This site on a Bacillus 4'-phosphopantetheinyl transferase family protein poses a problem of mixed chemistry: oily and aromatic side chains lie beside charged groups and exposed loop backbone. A binder has to cover the nonpolar surface while accommodating polar groups that would otherwise pair with water.

Target sequence: MLELYLANITDFSDEQYQTFYKTADSAKTQEINAFRKNEDKQRSLLSNHLLIKLLNVYTQKKIKISKNEYGKKYLTNNEVFFNISHSGNWVLLGISDHEIGVDIEKIEPLDYIGLSTFFSEPEQDYLKSLHIEYLKNEFYRIWTANESYVKFLGKGLSIQLNSFIVPLTKNNNRVLNLSRGSHKKPQIQSFFLEDYSISICNHKFDDLSFNYYNATDELVMLNNKKDALFPEIKLWE

Starting minibinder, 70 residues: MTEEDDKKLKELLKRLGFELEVNSNLLRYRLYEFAAKNGITSLDDIDKTAEFFEDNRDVVEELLKKYKGS

Modelled complex:
């Protein structure tokens, strides 16, 4: 089982955000109060609300979330695995019966080749080989793939970006680890949503279900067909 | 990214109080990316860059919390 949930911070009213704040625990509200920008507060509030709401679908027990020694959040009853990411207006939550990493990043103008010098040499060489019209999207695909793998491993800053290779062609969806310590070789699926890159890292390639969480607390399954009411998600390639 | 630029990122991490994390290229990538997204494309003026990160410490601290449990 691998379920993906998307929510947009602009779909919710100030009154709904006030409710999300009032129902958050004191640790979350202290975190929220530390932010200066409203969008940072909204991303954090919506992320917390979505996480608690949806975890309650997967367990009958009281929700208790802890962090491992590297900062990755986990459900203490271990009934399901989850990972959450947000960027710009979007919140992405993954829930699975196996370890999962998810990442979403707004695609922005950057020095892609300069930034890629942090990546593994095969990833750098791949990006340098591209025609310029593909570089922006492929840079972000590789970056979100990198981040999703780091989050899948759950070992935080101990993972070096140049110690593994994410999939570079459509013929291979597995990560290649270059370090001596044996790591699992998970699979990565990548998608584009508007001007965002999404990558999902899971140990096994399952059928993906994207669900849109709307302002009326309803889940809507997303598909490949364009719908004016729902965001379009495009598989990489 | 030059060796000189990466050396400046390590110095920046130390100034911000992240001395234990200076060897993480993931964190150095995130700092460089964040600076670039905000129009800071050169690290030649490290004092200005440090001031920018202090002005945005709430975002930097949130970024770190994604990768640290303690």
């Amino acid at each position: 089982m691998l379920e993906l949930y998307l929510a947009n911070i602009t779909d919710f009213s100030d009154e709904q955000y006030q409710t999300f704040y009032k129902t958050a625990d004191s640790a979350k509200t202290q975190e929220i109060n530390a932010f200066r920008k409203n969008e940072d507060k909204q991303r954090s509030l919506l992320s917390n609300h979505l996480l608690i709401k949806l975890l309650n679908v997967y367990t009958q027990k009281k929700i208790k979330i802890s962090k491992n020694e590297y900062g990755k959040k986990y459900l203490t009853n271990n009934e399901v695995f989850f990972n959450i990411s947000h960027s710009g207006n979007w919140v992405l939550l993954g829930i699975s019966d196996h370890e999962i990493g998810v990442d979403i990043e707004k695609i922005e103008p950057l020095d892609y080749i300069g930034l890629s010098t942090f990546f593994s040499e095969p990833e750098q060489d791949y990006l340098k080989s591209l025609h310029i019209e593909y570089l922006k999207n492929e840079f972000y695909r590789i970056w979100t793939a990198n981040e999703s793998y780091v989050k899948f491993l759950g070992k935080g800053l101990s993972i070096q970006l140049n110690s593994f290779i994410v999939p570079l062609t459509k013929n291979n969806n597995r990560v290649l680890n270059l370090s001596r310590g044996s790591h699992k070789k998970p699979q990565i699926q990548s998608f584009f949503l508007e001007d965002y890159s999404i990558s999902i890292c899971n140990h096994k390639f399952d059928d993906l279900s994207f669900n849109y969480y709307n302002a009326t607390d309803e889940l809507v399954m997303l598909n490949n067909k364009k719908d004016a009411l729902f965001p379009e998600i495009k598989l990489w390639e | 990214m030059t060796e000189e630029d990466d050396k400046k990122l390590k110095e920046l991490l130390k100034r911000l109080g992240f001395e234990l994390e200076v060897n993480s290229n993931l964190l150095r990538y995130r700092l460089y990316e964040f600076a670039a997204k905000n129009g800071i494309t050169s690290l030649d003026d490290i004092d200005k860059t440090a001031e920018f990160f202090e002005d945005n410490r709430d975002v930097v601290e949130e970024l770190l919390k994604k990768y640290k449990g303690s």

All structures here are computed, and each effect comes from comparing modelled interfaces, with nothing measured. Each round makes one swap in the incumbent, the best design so far, and ranks the variant against it.

## Round 1: R30Q

Arg30, in the binder's second helix, forms salt bridges with target Glu105 and Glu147 and rests against Trp143. What happens when neutral glutamine takes its place?

Prediction: The swap is strongly disfavored by the calculation, and the binder can no longer be placed reliably. Glutamine is shorter and uncharged, so losing the pairing with the target's acids is the likely cause.

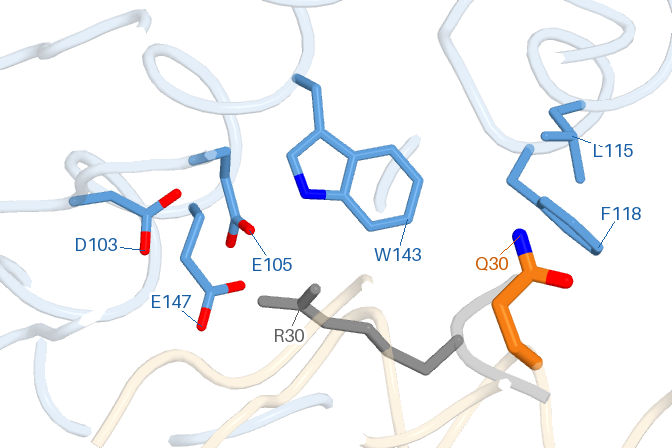
R30Q, with the old side chain in gray, the new one in orange, and target residues including Glu105, Trp143 and Glu147 in blue. Only one of the repeated predictions is pictured each time, with dashes for its possible hydrogen bonds; the discussion ignores those that don't recur across predictions.

## Round 2: Y32V

Binder Tyr32, also in helix 2, lies against target Leu115. How does the smaller, branched valine fare?

Prediction: It ranks far worse, leaving no dependable model of the complex. Valine may fall short of the surface that the ring covers, and its branching next to the backbone tends to suit helices poorly.

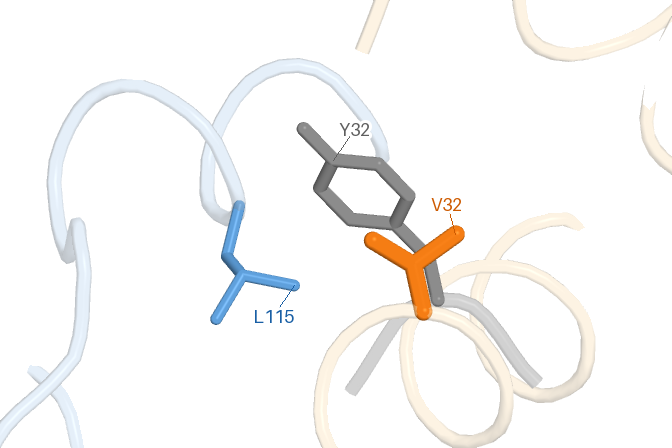
Y32V laid onto the incumbent's pose, beside target Leu115.

## Round 3: E62L

Glu62, in the binder's third helix, contacts Phe35 in a target loop. What does nonpolar leucine do beside this ring?

Prediction: It is predicted to be very harmful, and the binding arrangement becomes uncertain. The original contact does not explain this, since leucine is ordinarily a reasonable neighbor for phenylalanine.

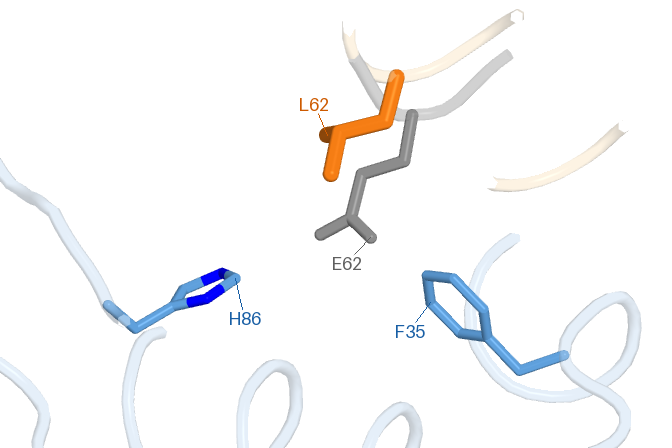
E62L overlaid on the incumbent's pose, with target Phe35 and His86.

## Round 4: D55L

Binder Asp55, in helix 3, hydrogen bonds through its backbone to target Arg36. What follows if its side chain becomes leucine?

Prediction: The predicted effect is strongly negative, with no trustworthy placement of the binder. Leucine has the same backbone groups, so that bond alone cannot account for the result. The acid may help by attracting the nearby arginine or by supporting the binder's local shape.

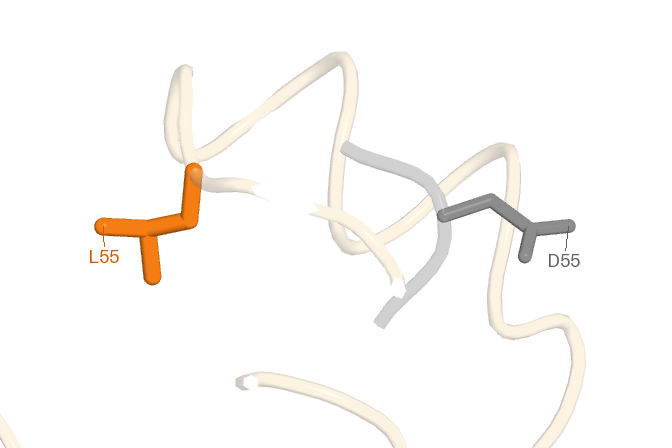
D55L laid onto the incumbent's pose, with no target residue close enough to be drawn.

## Round 5: A36I

Binder Ala36, in helix 2, only grazes target Leu110. How does the bulkier isoleucine compare?

Prediction: It is predicted to destabilize the complex greatly, and no reliable arrangement emerges. A side chain that branches so close to the helix may crowd its surroundings.

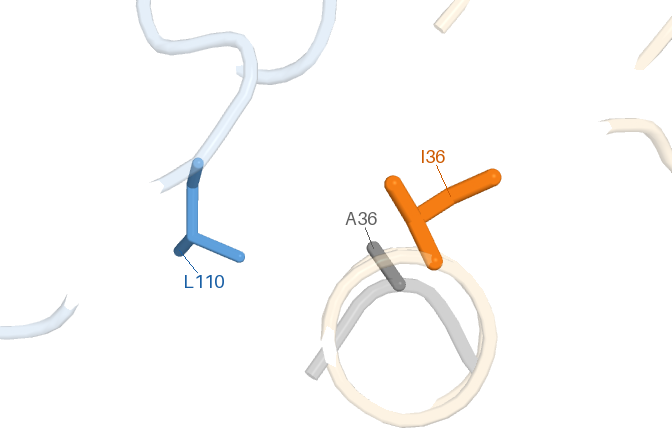
A36I superimposed on the incumbent's pose, near target Leu110.

## Round 6: E33V

Binder Glu33, in helix 2, sits close to another acid, target Glu105. What is the effect of valine here?

Prediction: The swap is favored by the calculation, and E33V enters the incumbent. Val33 nestles against target Leu115 and Trp143, although binder Arg28 loses touch with target Phe118, and binder Tyr29 with target Phe139. The gain plausibly combines relief of charge repulsion with new nonpolar packing.

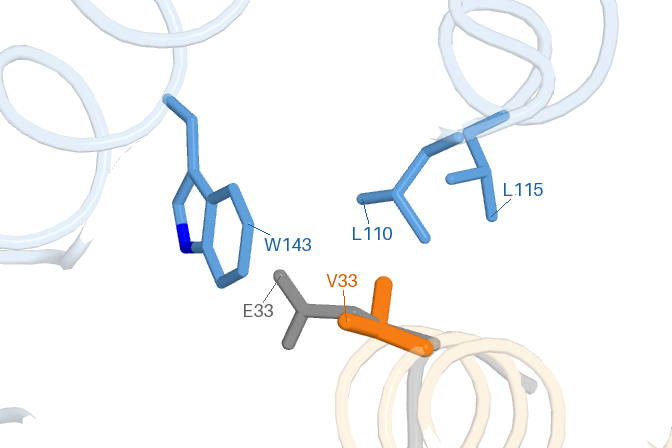
E33V among target Leu110, Leu115 and Trp143.

## Round 7: S24M

Binder Ser24, in the loop before helix 2, touches target Leu157. How does a long, nonpolar methionine perform?

Prediction: The variant ranks far worse and cannot be docked with confidence. This turn may have room for only a small residue, or serine may help start the helix, as it often does in proteins.

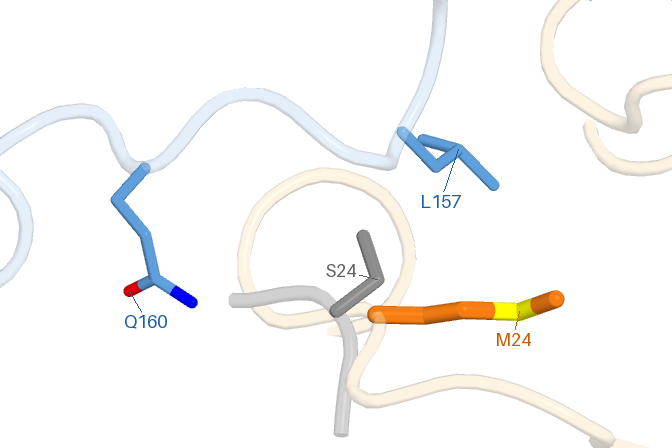
S24M near target Leu157 and Gln160.

## Round 8: N25T

Asn25 begins the binder's second helix. It lies against target Gln160, hydrogen bonds to it through both backbone and side chain, and also bonds to the backbone of target Leu161. What happens with threonine, another small polar residue?

Prediction: The calculation strongly disfavors it and yields no credible binding geometry. Threonine's hydroxyl probably cannot reproduce the reach and bonding directions of the amide.

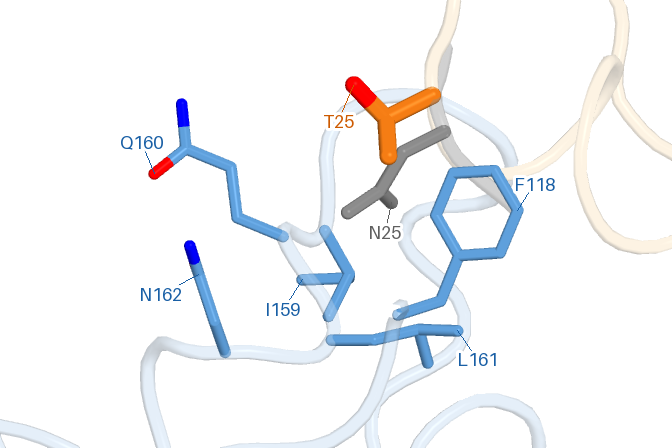
N25T with target Phe118, Gln160, Leu161 and Asn162.

## Round 9: V33A

Binder Val33 sits against target Leu115 and Trp143. What does trimming it to alanine do?

Prediction: The predicted effect is negative, so valine stays. Alanine touches the same partners but presumably fills the space less fully. Elsewhere, binder Asn25 loses its backbone bond to target Gln160, while binder Lys68 gains one with target Lys72. Since both alanine and valine are neutral, valine seems to contribute more than the removal of an acid.

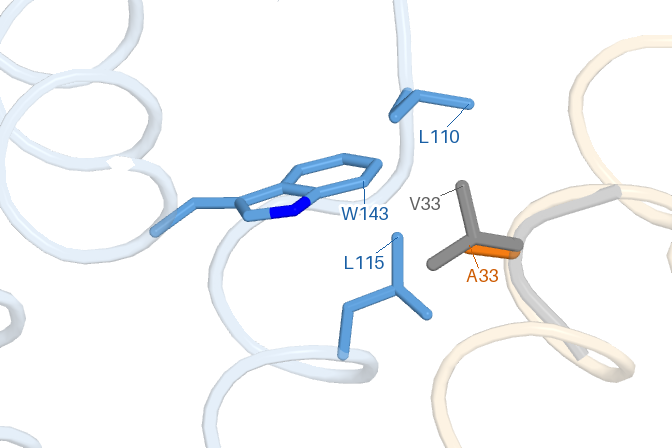
V33A beside target Leu110, Leu115 and Trp143.

## Round 10: L26Y

Binder Leu26, in helix 2, meets target Val150, Leu157 and Leu161. How does tyrosine, with its ring and hydroxyl, compare?

Prediction: It is predicted to be very harmful. Tyr26 keeps those neighbors and adds a hydrogen bond to target Glu147, but binder Asn25 loses its side-chain bond to target Gln160, and binder Asp55 its bond to target Arg36. The larger ring may shift the binder, at a cost that the new bond cannot repay.

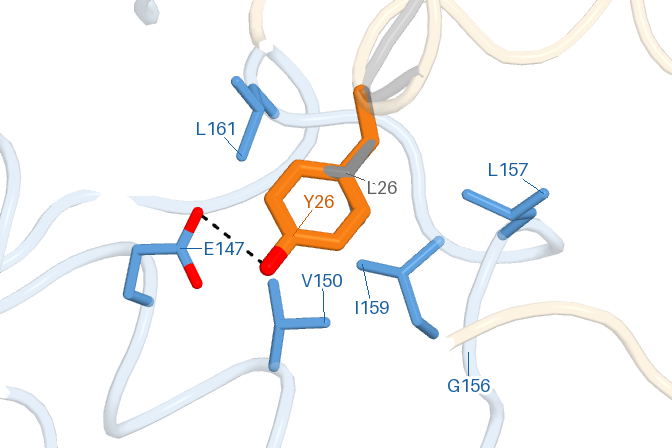
L26Y with target Glu147, Val150, Leu157 and Leu161.

## Round 11: Y29F

Binder Tyr29, in helix 2, is surrounded by target Leu115, Phe118, Phe119, Trp143 and Leu161. What comes of removing its hydroxyl?

Prediction: The swap is predicted to stabilize the complex, and Y29F joins E33V in the incumbent. Phe29 keeps these partners and also reaches target Phe139. Binder Arg28 regains target Phe118 and binder Lys37 bonds to the backbone of target Lys106, though binder Asn25 gives up its side-chain bond to target Gln160. This oily pocket probably prefers a ring with no polar group to bury.

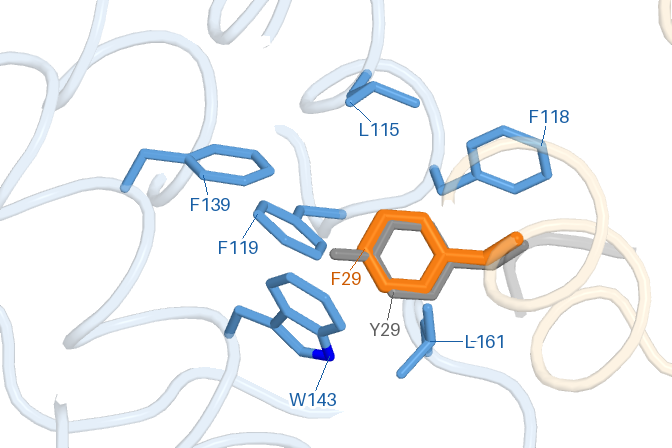
Y29F amid target Leu115, Phe118, Phe119, Phe139, Trp143 and Leu161.

## Round 12: E21F

Glu21, in a binder loop, makes only glancing contact with target Leu157. What does phenylalanine do here?

Prediction: It is predicted to be harmless, ranking about level with the incumbent, and is not carried forward. The ring settles against Leu157, and binder Asn25 gains a bond to the backbone of target Phe118. The added packing may be too peripheral to matter.

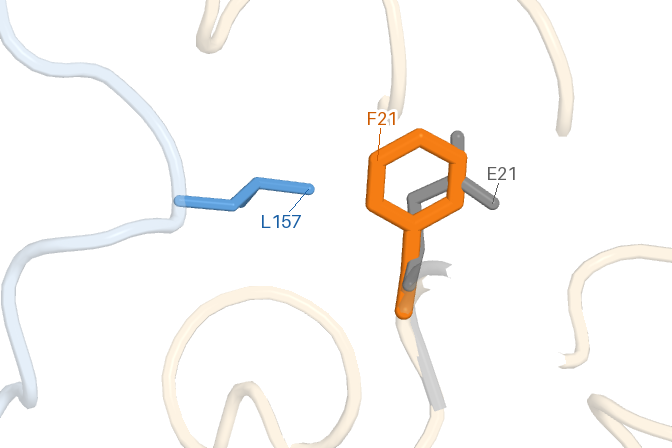
E21F next to target Leu157.

## Round 13: F29V

Binder Phe29 occupies the pocket lined by target Leu115, Phe118, Phe119, Phe139, Trp143 and Leu161. How does valine, also nonpolar, fare?

Prediction: It ranks far worse. Val29 reaches only Phe118 and Trp143, and binder Lys37 loses its bond to target Lys106. Nonpolar character alone seems insufficient without the volume to fill the pocket.

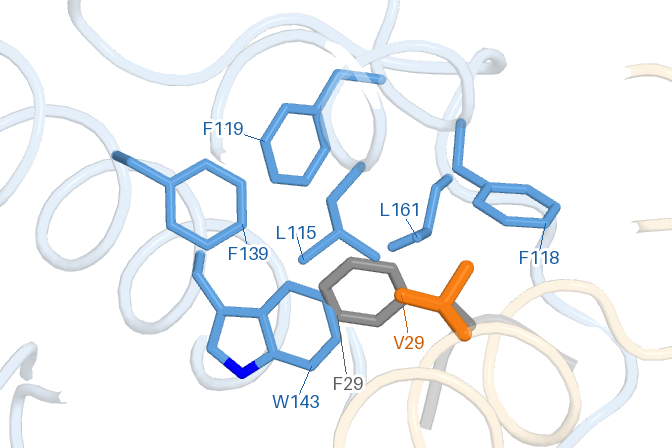
F29V with target residues including Phe118, Phe119, Phe139 and Trp143.

## Round 14: N25D

Binder Asn25 now bonds through its backbone to target Gln160 and through its side chain to the backbone of target Leu161. What happens with aspartate, similar in shape but charged?

Prediction: The swap is disfavored by the calculation. Asp25 touches both residues and still bonds to Leu161, but the Gln160 bond disappears, as does one from binder Ser24 to the backbone of target Leu157. Together with the larger penalty for threonine, this suggests that both the shape and the neutral amide of asparagine matter.

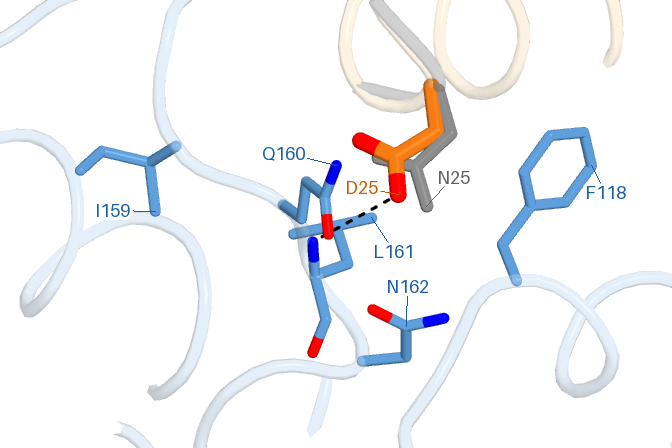
N25D near target Phe118, Ile159, Gln160 and Leu161.

## Round 15: F29R

Binder Phe29 contacts the target's aromatic cluster along with Leu115 and Leu161, and target Glu147 lies nearby. What is the effect of a long, positively charged arginine?

Prediction: It is predicted to destabilize the complex severely. Arg29 forms a salt bridge with target Glu147 and a hydrogen bond with Asn146, but abandons Leu115, Phe119 and Phe139. Binder Asn23 and Asn25 also lose their backbone bonds to target Gln160. The new polar pairs probably cannot offset lost packing and the cost of burying a charge.

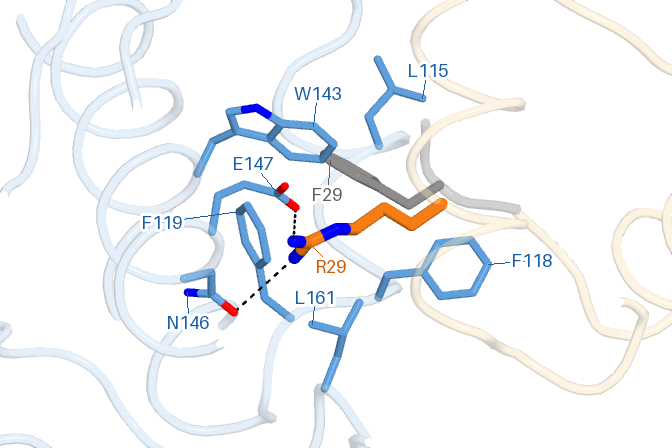
F29R with target Phe118, Trp143, Asn146, Glu147 and Leu161.

## Round 16: L27A

Binder Leu27, in helix 2, leans on target Leu157. What follows from shortening it to alanine?

Prediction: The predicted effect is positive, and L27A is carried forward with E33V and Y29F. Ala27 still touches Leu157, while binder Asn25 gains packing with target Leu161, and binder Tyr67 with target Gly71. A small, helix-friendly residue may let the surrounding surfaces fit more closely.

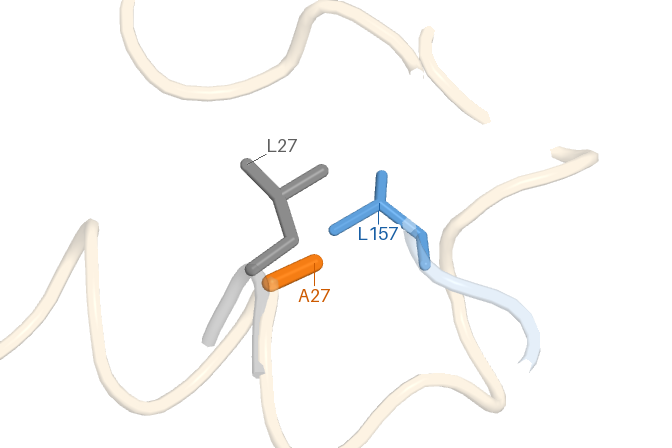
L27A beside target Leu157.

## Round 17: A36Q

Binder Ala36 still scarcely reaches target Leu110. How does a long, polar glutamine compare?

Prediction: The variant ranks about the same, so alanine remains. Gln36 bonds to the backbone of target Asp111 and touches Leu115, but binder Lys37 loses its contacts with target Lys106 and Leu110. Gains and losses may cancel. Since glutamine is tolerated, isoleucine's difficulty here probably lies more in its branched shape than in its size.

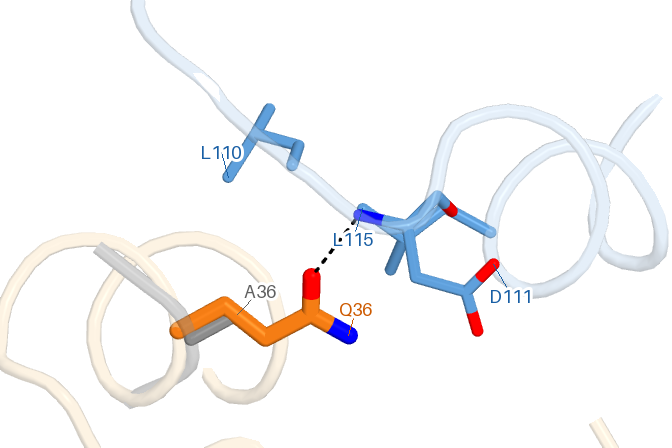
A36Q with target Leu110, Asp111 and Leu115.

## Round 18: K37N

Binder Lys37, in helix 2, bonds to the backbone of target Lys106 and lies along target Glu108, Leu110 and Trp143. What happens with the shorter, neutral asparagine?

Prediction: The calculation strongly disfavors it. Asn37 retains only Glu108, and binder Glu21 and Ala27 both lose contact with target Leu157. Lysine's length seems to serve two purposes, supplying a nonpolar stem for packing and delivering an amine to the target backbone.

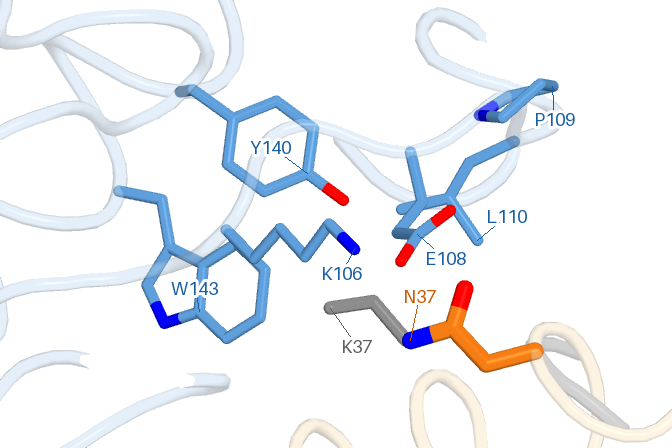
K37N among target Lys106, Glu108, Leu110 and Trp143.

## What the target asks of a binder

The best design overall carries L27A, Y29F and V33 in place of Glu33 (E33V). It ranks far better than the start, and its interface is predicted with confidence.

Final sequence: MTEEDDKKLKELLKRLGFELEVNSNLARFRLYVFAAKNGITSLDDIDKTAEFFEDNRDVVEELLKKYKGS

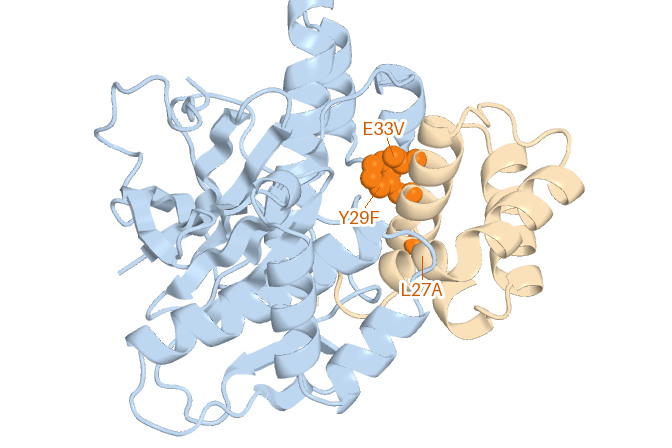
The whole final complex, with the target in pale blue, the binder in pale orange, and side chains that differ from the start as orange spheres.

The predictions favor an interface built around the binder's second helix. Position 29 does best with phenylalanine filling the target's aromatic pocket, position 33 with valine against target Leu115 and Trp143, and position 26 with leucine. Alanine is preferred to leucine at 27, and tyrosine to valine at 32.

Around that core, they favor specific polar residues on the binder: Ser24 and Asn25 bonding to the target loop from Leu157 to Leu161, Arg30 pairing with target Glu147, and Lys37 reaching the backbone of target Lys106. Binder Asp55 and Glu62 in helix 3 are both much preferred to leucine, for less clear reasons. Positions 21 and 36 allow some variation.

The calculations argue against an acid at binder position 33, a small or charged side chain at 29, extra bulk at 24 or 26, and branching next to the backbone at 25, 32 or 36. They also disfavor gaining a hydrogen bond or salt bridge at the expense of the core's fit.